# Fitting a minibinder to a Rhizobiaceae endonuclease

On an endonuclease from Rhizobiaceae, a leucine-rich helix and neighbouring strands form a largely hydrophobic surface, edged by a more polar N-terminal loop. This was the surface covered by a 63-residue helical minibinder. All structures and outcomes here came from computer prediction, with nothing measured at the bench.

The target, possibly one domain of the enzyme: MTLEKLSSPQSGTLGELLTVAKLNTLGLAAYISPEGAPGHDVIVVVGGQPKSIEVKTRQFLRRPTEITRWPVEMHKKGDADFFIFIELDLRTMAPTFYVLTNEQARAVHRNYEGGGNCYPPEVRKQIRPNDFSVLGSSIAVLES

The starting binder: MRRRREEYTEEDLERVVRRIRGADDPIQALIRAIVEILRDEDPDGRVSPYAIRFASLLIRLIF

Predicted structure:
């Protein structure tokens, strides 16, 4: 059975909800940002402090290489503390998470008129898939 | 013919939570439930505010 692609709003919202669910499985309190809060898709509590996450989701039907970019804008200030890029496998509904600090996302971000992109090969140089360690030392306990 | 769900009751939520917790793979069951909820507004590809609220409450109750 072949799944239909989700619309951009649907896939974006799904990515945010899956992010919250995944962070909860790691023992982190997380929730979708209230409507009207600028520039922040998900809030996660790390070290007793709320941190913002911007989530960008792209979907594929057969191979992850169908995803060629995550469109993302970055500004001089007010950007999220972390960026999560998601590859969503529509056959299994299994997400793959790439979790970057703001600094890591800036390092791979390429500008173009009025916007920008982060490209999967460059993102993969910064972080391994499903590696949440940038959220802090509390995640490092997964080794134990 | 009505496709949009504008009311998600506490009973609906509890029923879905029990189903997910009773599934052989609760995480996969949760993902499927969220996808079903999000497709409530399929004709235009929009996402209902009530669907978002319901999915968020579901996640909170599971974890």
């Amino acid at each position: 059975m072949t799944l239909e692609k989700l619309s951009s709003p649907q896939s974006g919202t799904l990515g945010e909800l899956l992010t919250v669910a995944k962070l909860n499985t790691l023992g982190l309190a997380a929730y979708i940002s209230p409507e009207g809060a600028p520039g922040h898709d998900v809030i996660v509590v790390v070290g007793g402090q709320p941190k913002s996450i911007e989530v960008k989701t792209r979907q594929f039907l057969r191979r992850p290489t169908e995803i060629t970019r995550w469109p993302v804008e970055m500004h001089k200030k007010g950007d999220a503390d972390f960026f999560i890029f998601i590859e969503l496998d529509l056959r299994t509904m299994a997400p793959t998470f790439y979790v970057l600090t703001n600094e890591q996302a800036r390092a791979v971000h390429r500008n173009y008129e009025g916007g920008g992109n982060c490209y999967p090969p460059e993102v993969r140089k910064q972080i391994r898939p499903n590696d949440f360690s940038v959220l802090g030392s509390s995640i490092a306990v997964l080794e134990s | 013919m009505r496709r949009r769900r504008e009311e998600y009751t506490e009973e609906d939520l509890e029923r879905v939570v029990r189903r997910i917790r009773g599934a052989d793979d609760p995480i996969q069951a949760l993902i499927r439930a969220i996808v079903e909820i999000l497709r409530d507004e399929d004709p235009d590809g929009r996402v209902s505010p009530y669907a978002i609220r319901f999915a968020s409450l579901l996640i909170r109750l599971i974890f």

The binder's second helix lay against target Leu14, Leu17, Leu18 and Met93. The following loop reached target Ser7 and Gln10, and the third helix crossed target Leu17 and Ala21. Each candidate was made from, and compared with, the best design so far: the incumbent.

## Isoleucine 31 to glutamine

This candidate came out behind in the prediction. Binder Ile31 had rested against target Leu18 and Met93, whereas with glutamine the model could not place the binder reliably. A polar amide probably suited those greasy neighbours poorly.

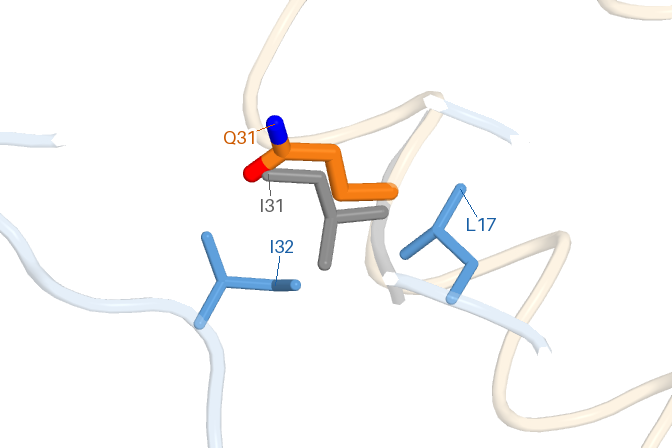
Isoleucine 31 to glutamine, with the old binder overlaid on the new pose, the old side chain gray, the new one orange, and target Leu17 and Ile32 blue. Each close-up shows one of several predicted models, with close polar atoms joined by dashes; the description keeps to bonds found in a majority of the models.

## Valine 35 to alanine

The predicted effect was negative. Binder Val35 had touched target Leu14, and the alanine version had no dependable docking position. Trimming the side chain may have removed useful hydrophobic packing.

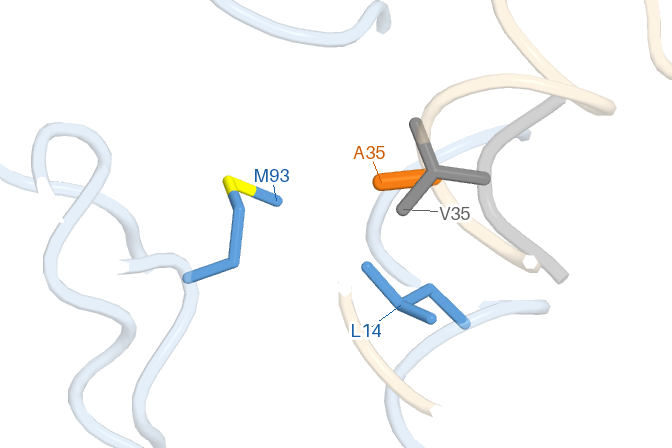
Valine 35 to alanine, beside target Leu14 and Met93.

## Leucine 38 to lysine

By the model, this candidate was less likely to bind. Binder Leu38 had covered target Thr13 and Leu14, and lysine left the arrangement uncertain, perhaps because a charge is costly to bury there.

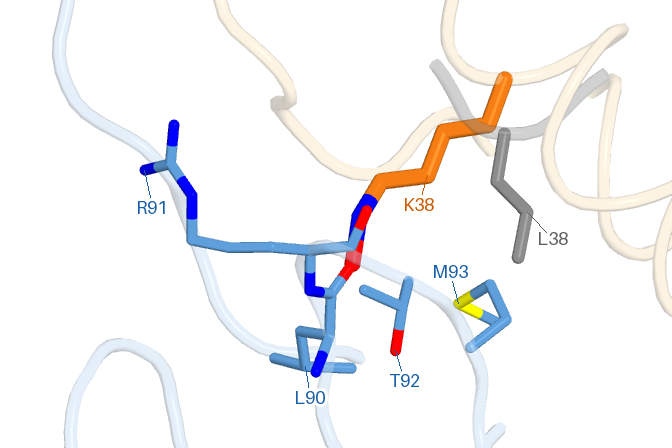
Leucine 38 to lysine, with the old binder overlaid on the new pose near target Leu90, Arg91, Thr92 and Met93.

## Isoleucine 20 to valine

The prediction was essentially unchanged, so the mutation was not kept. Neither side chain, in the binder's first helix, made lasting contact with the target.

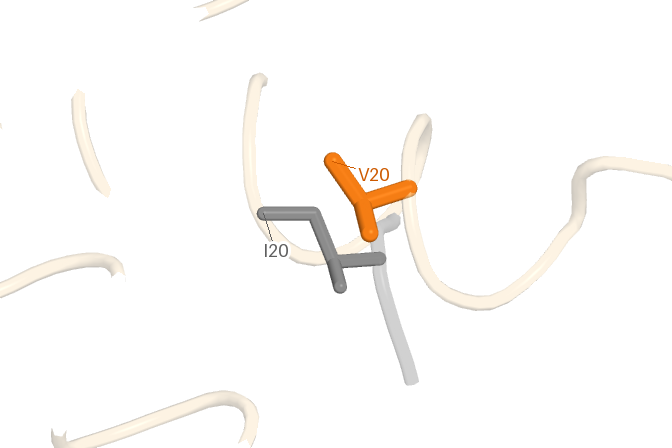
Isoleucine 20 to valine, with no target residue near enough to draw.

## Isoleucine 34 to leucine and leucine 38 to proline

The pair underperformed in silico. Binder Ile34 had met target Leu14 and Leu17, while binder Leu38 met target Thr13 and Leu14. Afterwards, no convincing complex emerged. Proline tends to break helices, making it a plausible culprit, but neither mutation was tested alone.

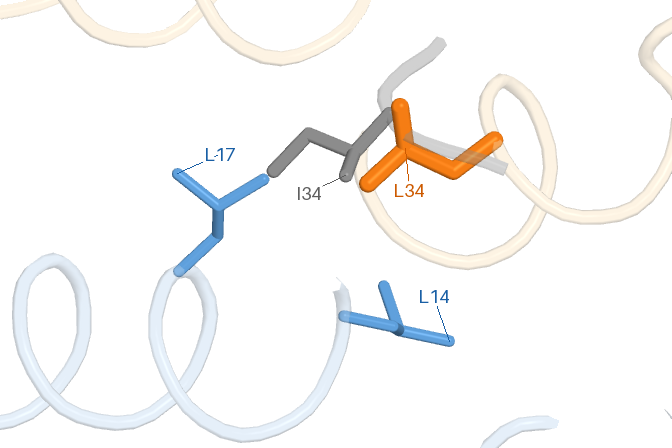
Isoleucine 34 to leucine, beside target Leu14 and Leu17.

## Arginine 46 to tyrosine

This loop mutation was predicted to weaken binding, and the starting design remained the incumbent. Binder Arg46 had no consistent partner on the target, yet tyrosine left the binder's placement in doubt. The contacts did not explain the result.

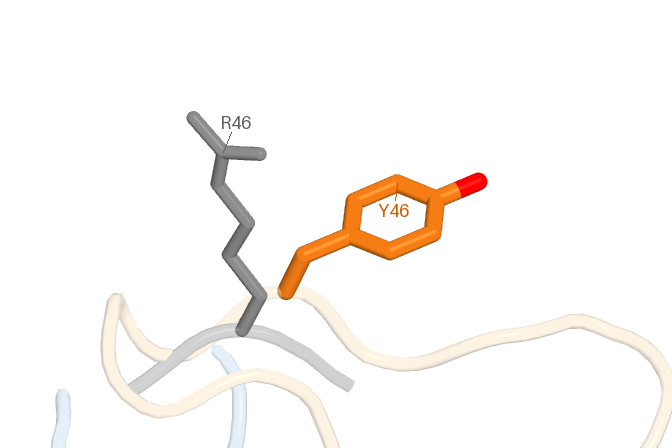
Arginine 46 to tyrosine, with no target residue within drawing range.

## Alanine 55 to glycine

This candidate came out far ahead in the prediction and became the incumbent. In the binder's third helix, Ala55 had pressed on target Leu17, which glycine only grazed.

The second helix's contacts changed too. Binder Ile27 gained target Ala21, binder Gln28 gained target Met93, and binder Ile31 gained target Leu14. Meanwhile, binder Val35 and Leu38 left that leucine, and Leu38 also left target Thr13. Glycine usually destabilizes helices, but removing a methyl group may have let this binder settle into a better position.

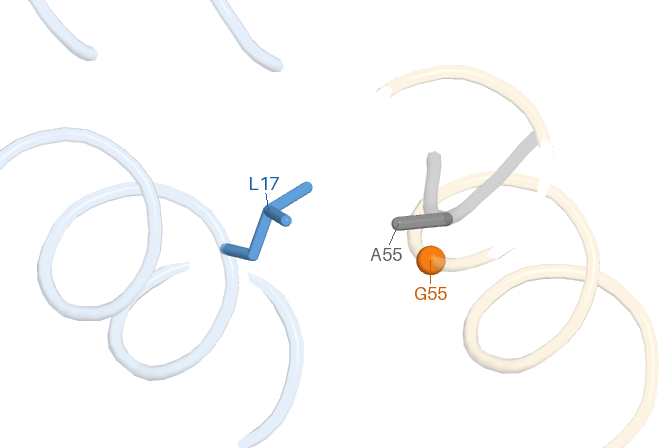
Alanine 55 to glycine, beside target Leu17.

## Isoleucine 31 to phenylalanine

The predicted effect was positive, and the mutation joined Gly55 in the incumbent. By now, binder Ile31 sat among target Leu14, Leu18, Leu88, Met93 and Pro95. Phenylalanine kept these neighbours and added target Leu90 and Ala94, suggesting that it filled the hydrophobic pocket between helix and strands more fully.

Binder Leu30 also gained target Leu18. Binder Arg32 lost a hydrogen bond to the target's Thr92 backbone, and binder Val35 parted from target Leu6.

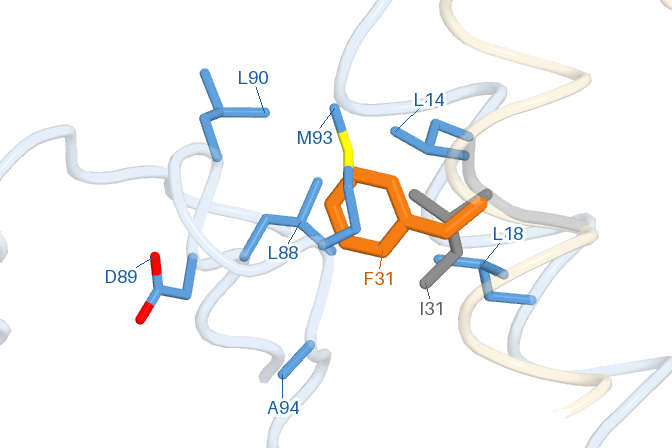
Isoleucine 31 to phenylalanine, among target Leu14, Leu18, Leu88, Leu90, Met93 and Ala94.

## Isoleucine 59 to phenylalanine

The model made this candidate far less likely to bind. Binder Ile59, in the third helix, had lain on target Leu17 and Ala21, but the ring met target Val20 and Asn24 instead. Hydrogen bonds from binder Arg39 to the target's Thr2 backbone, and from the binder's Arg46 backbone to target Gln10, disappeared. The ring was probably too bulky for the original spot.

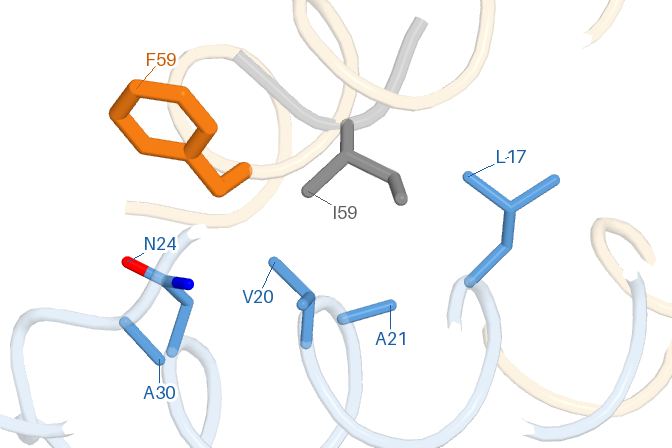
Isoleucine 59 to phenylalanine, near target Leu17, Val20, Ala21 and Asn24.

## Valine 47 to methionine and isoleucine 59 to asparagine

Together, these were predicted to weaken binding greatly. In the binder's loop, Val47 had touched target Pro9, Gln10 and Thr13, while methionine retained only Pro9. Binder Asn59 stayed on target Ala21 but traded packing against target Leu17 for a hydrogen bond to its backbone.

Binder Ile52 gained target Thr13, and binder Arg39 lost its bond to target Thr2. Poorer packing at either mutated site could have been responsible.

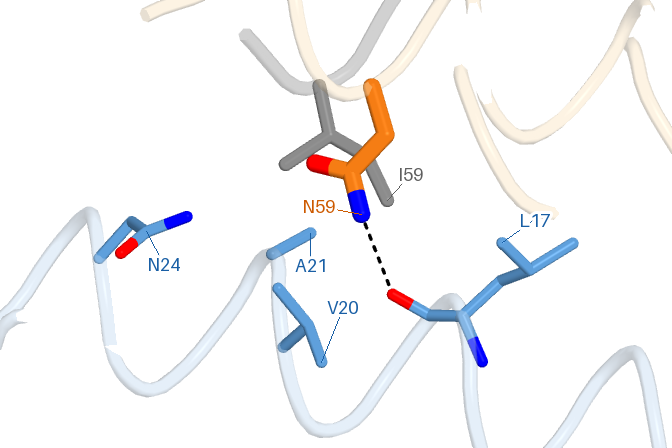
Isoleucine 59 to asparagine, near target Leu17, Val20, Ala21 and Asn24.

## Isoleucine 27 to glutamate

This candidate fell far behind in the prediction. Ile27, in the binder's second helix, had contacted target Ala21, Lys22 and Pro95. Glutamate kept only the lysine, forming a salt bridge with it.

Binder Gln28, Leu30 and Phe31 lost target Met93, Leu18 and Leu14, respectively, while binder Val35 and Leu38 regained their starting contacts. The new charge pair apparently could not repay the hydrophobic packing lost around the pocket.

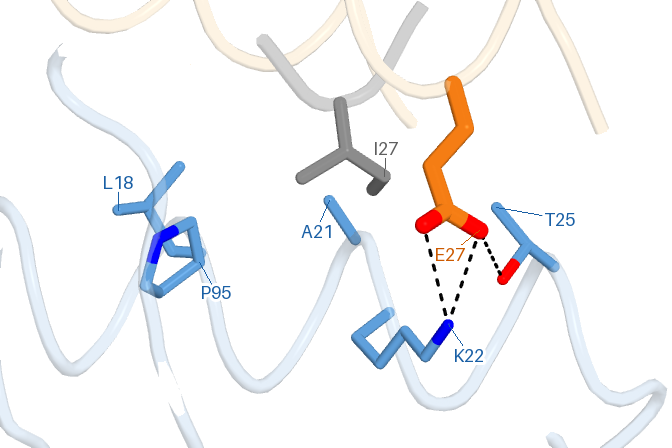
Isoleucine 27 to glutamate, among target Leu18, Ala21, Lys22, Thr25 and Pro95.

## Serine 56 to arginine

The predicted effect was neutral, and the incumbent stayed. Ser56, in the binder's third helix, had only brushed target Leu17. Arginine reached target Ile32, a new contact that brought no evident benefit.

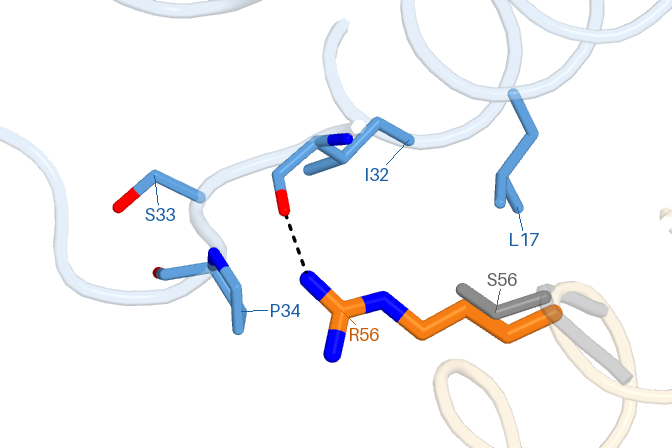
Serine 56 to arginine, near target Leu17, Ile32, Ser33 and Pro34.

## Arginine 32 to methionine and leucine 38 to serine

This pair underperformed badly in silico. Binder position 32 still touched target Met93, and position 38 still touched target Gln10, adding a hydrogen bond to it through the binder's backbone. Binder Val35 and Ile52 gained target Leu6 and Thr13, respectively, while binder Arg39 lost its bond to target Thr2. These modest changes neither explained the large drop nor singled out a mutation.

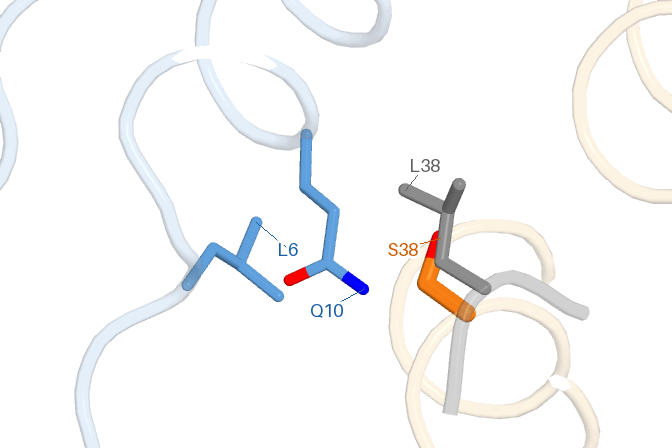
Leucine 38 to serine, beside target Leu6 and Gln10.

## Phenylalanine 31 to methionine

This candidate came out about level in the prediction, so phenylalanine stayed. Methionine held on to target Leu14, Leu18, Leu88, Met93 and Ala94 but gave up Leu90 and Pro95. A long, flexible hydrophobic chain seemed able to stand in for the ring. Binder Arg39 lost its bond to target Thr2 here too, suggesting that this bond mattered little by itself.

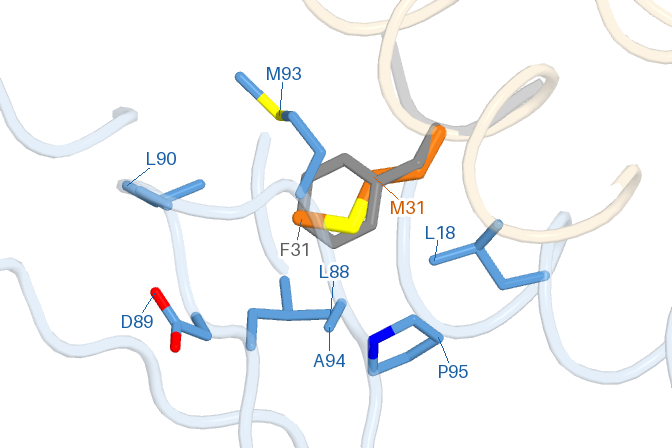
Phenylalanine 31 to methionine, among target Leu18, Leu88, Leu90, Met93, Ala94 and Pro95.

## Isoleucine 59 to valine and isoleucine 62 to alanine

These mutations were predicted to strengthen binding, and both entered the incumbent. Binder Val59 preserved isoleucine's contacts with target Leu17 and Ala21 and added Val20. Binder position 62 had no persistent target contact before or after. The smaller valine may have fitted more snugly, although an indirect contribution from alanine could not be excluded.

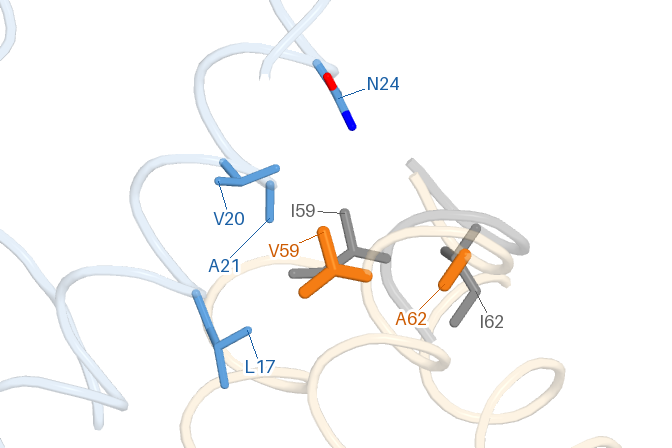
Isoleucine 59 to valine and isoleucine 62 to alanine, with target Leu17, Val20, Ala21 and Asn24.

## Phenylalanine 63 to arginine

The predicted effect was negative. The binder's terminal Phe63 had covered target Ala21 and Thr25, whereas arginine lay against target Asn24. Binder Ile27 picked up target Thr25, but that apparently did not replace the ring's nonpolar cover.

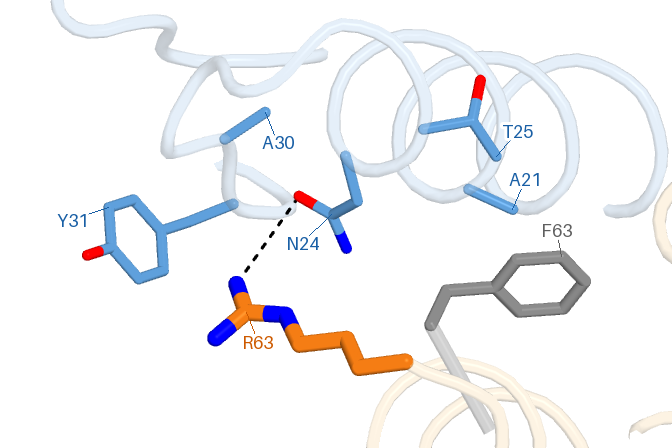
Phenylalanine 63 to arginine, near target Ala21, Asn24 and Thr25.

## Glutamine 28 to threonine and isoleucine 34 to lysine

By the model, this candidate was much less likely to bind. Binder Gln28 had touched target Met93 and hydrogen-bonded to the target's Thr92 backbone, while binder Ile34 sat on target Leu14 and Leu17. With both replaced, the model found no trustworthy arrangement. A charge among leucines, a side chain too short for that hydrogen bond, or both may have been to blame.

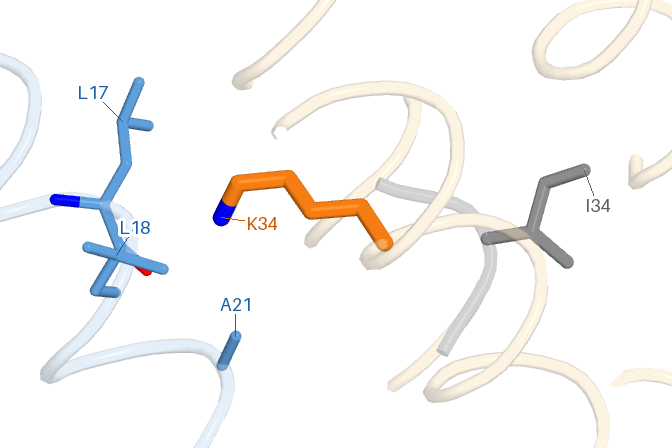
Isoleucine 34 to lysine, with the old binder overlaid on the new pose near target Leu17, Leu18 and Ala21.

## The resulting design

The best design overall carried alanine 55 to glycine, isoleucine 31 to phenylalanine, isoleucine 59 to valine and isoleucine 62 to alanine. It came out far ahead of the start in the prediction, with a confidently modelled interface.

Its sequence: MRRRREEYTEEDLERVVRRIRGADDPIQALFRAIVEILRDEDPDGRVSPYAIRFGSLLVRLAF

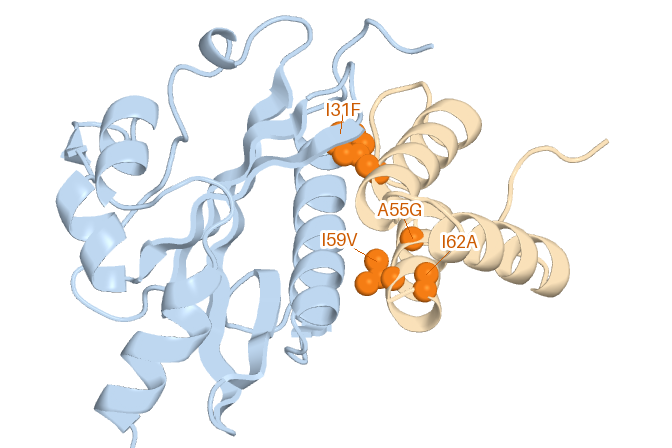
The whole final complex, with the target pale blue, the binder pale orange and side chains that differ from the start as orange spheres.

## What this target wants from a binder

The predictions favored a large hydrophobic side chain, phenylalanine or methionine, at binder position 31, facing target Leu14, Leu18, Leu88 and Met93. Binder Ile27, Leu30 and Ile34 extended that nonpolar face, and Phe63 was preferred to arginine at its edge. Binder Val47 covered target Pro9, Gln10 and Thr13, while binder Gln28, Arg39 and the loop backbone supplied hydrogen bonds.

Where the third helix crossed target Leu17, the predictions favored compact residues: glycine at binder position 55 and a branched aliphatic side chain at 59, with valine tested only alongside Ala62. They disfavored an aromatic ring at 59 and polar or charged replacements on the hydrophobic face, even one that made a salt bridge.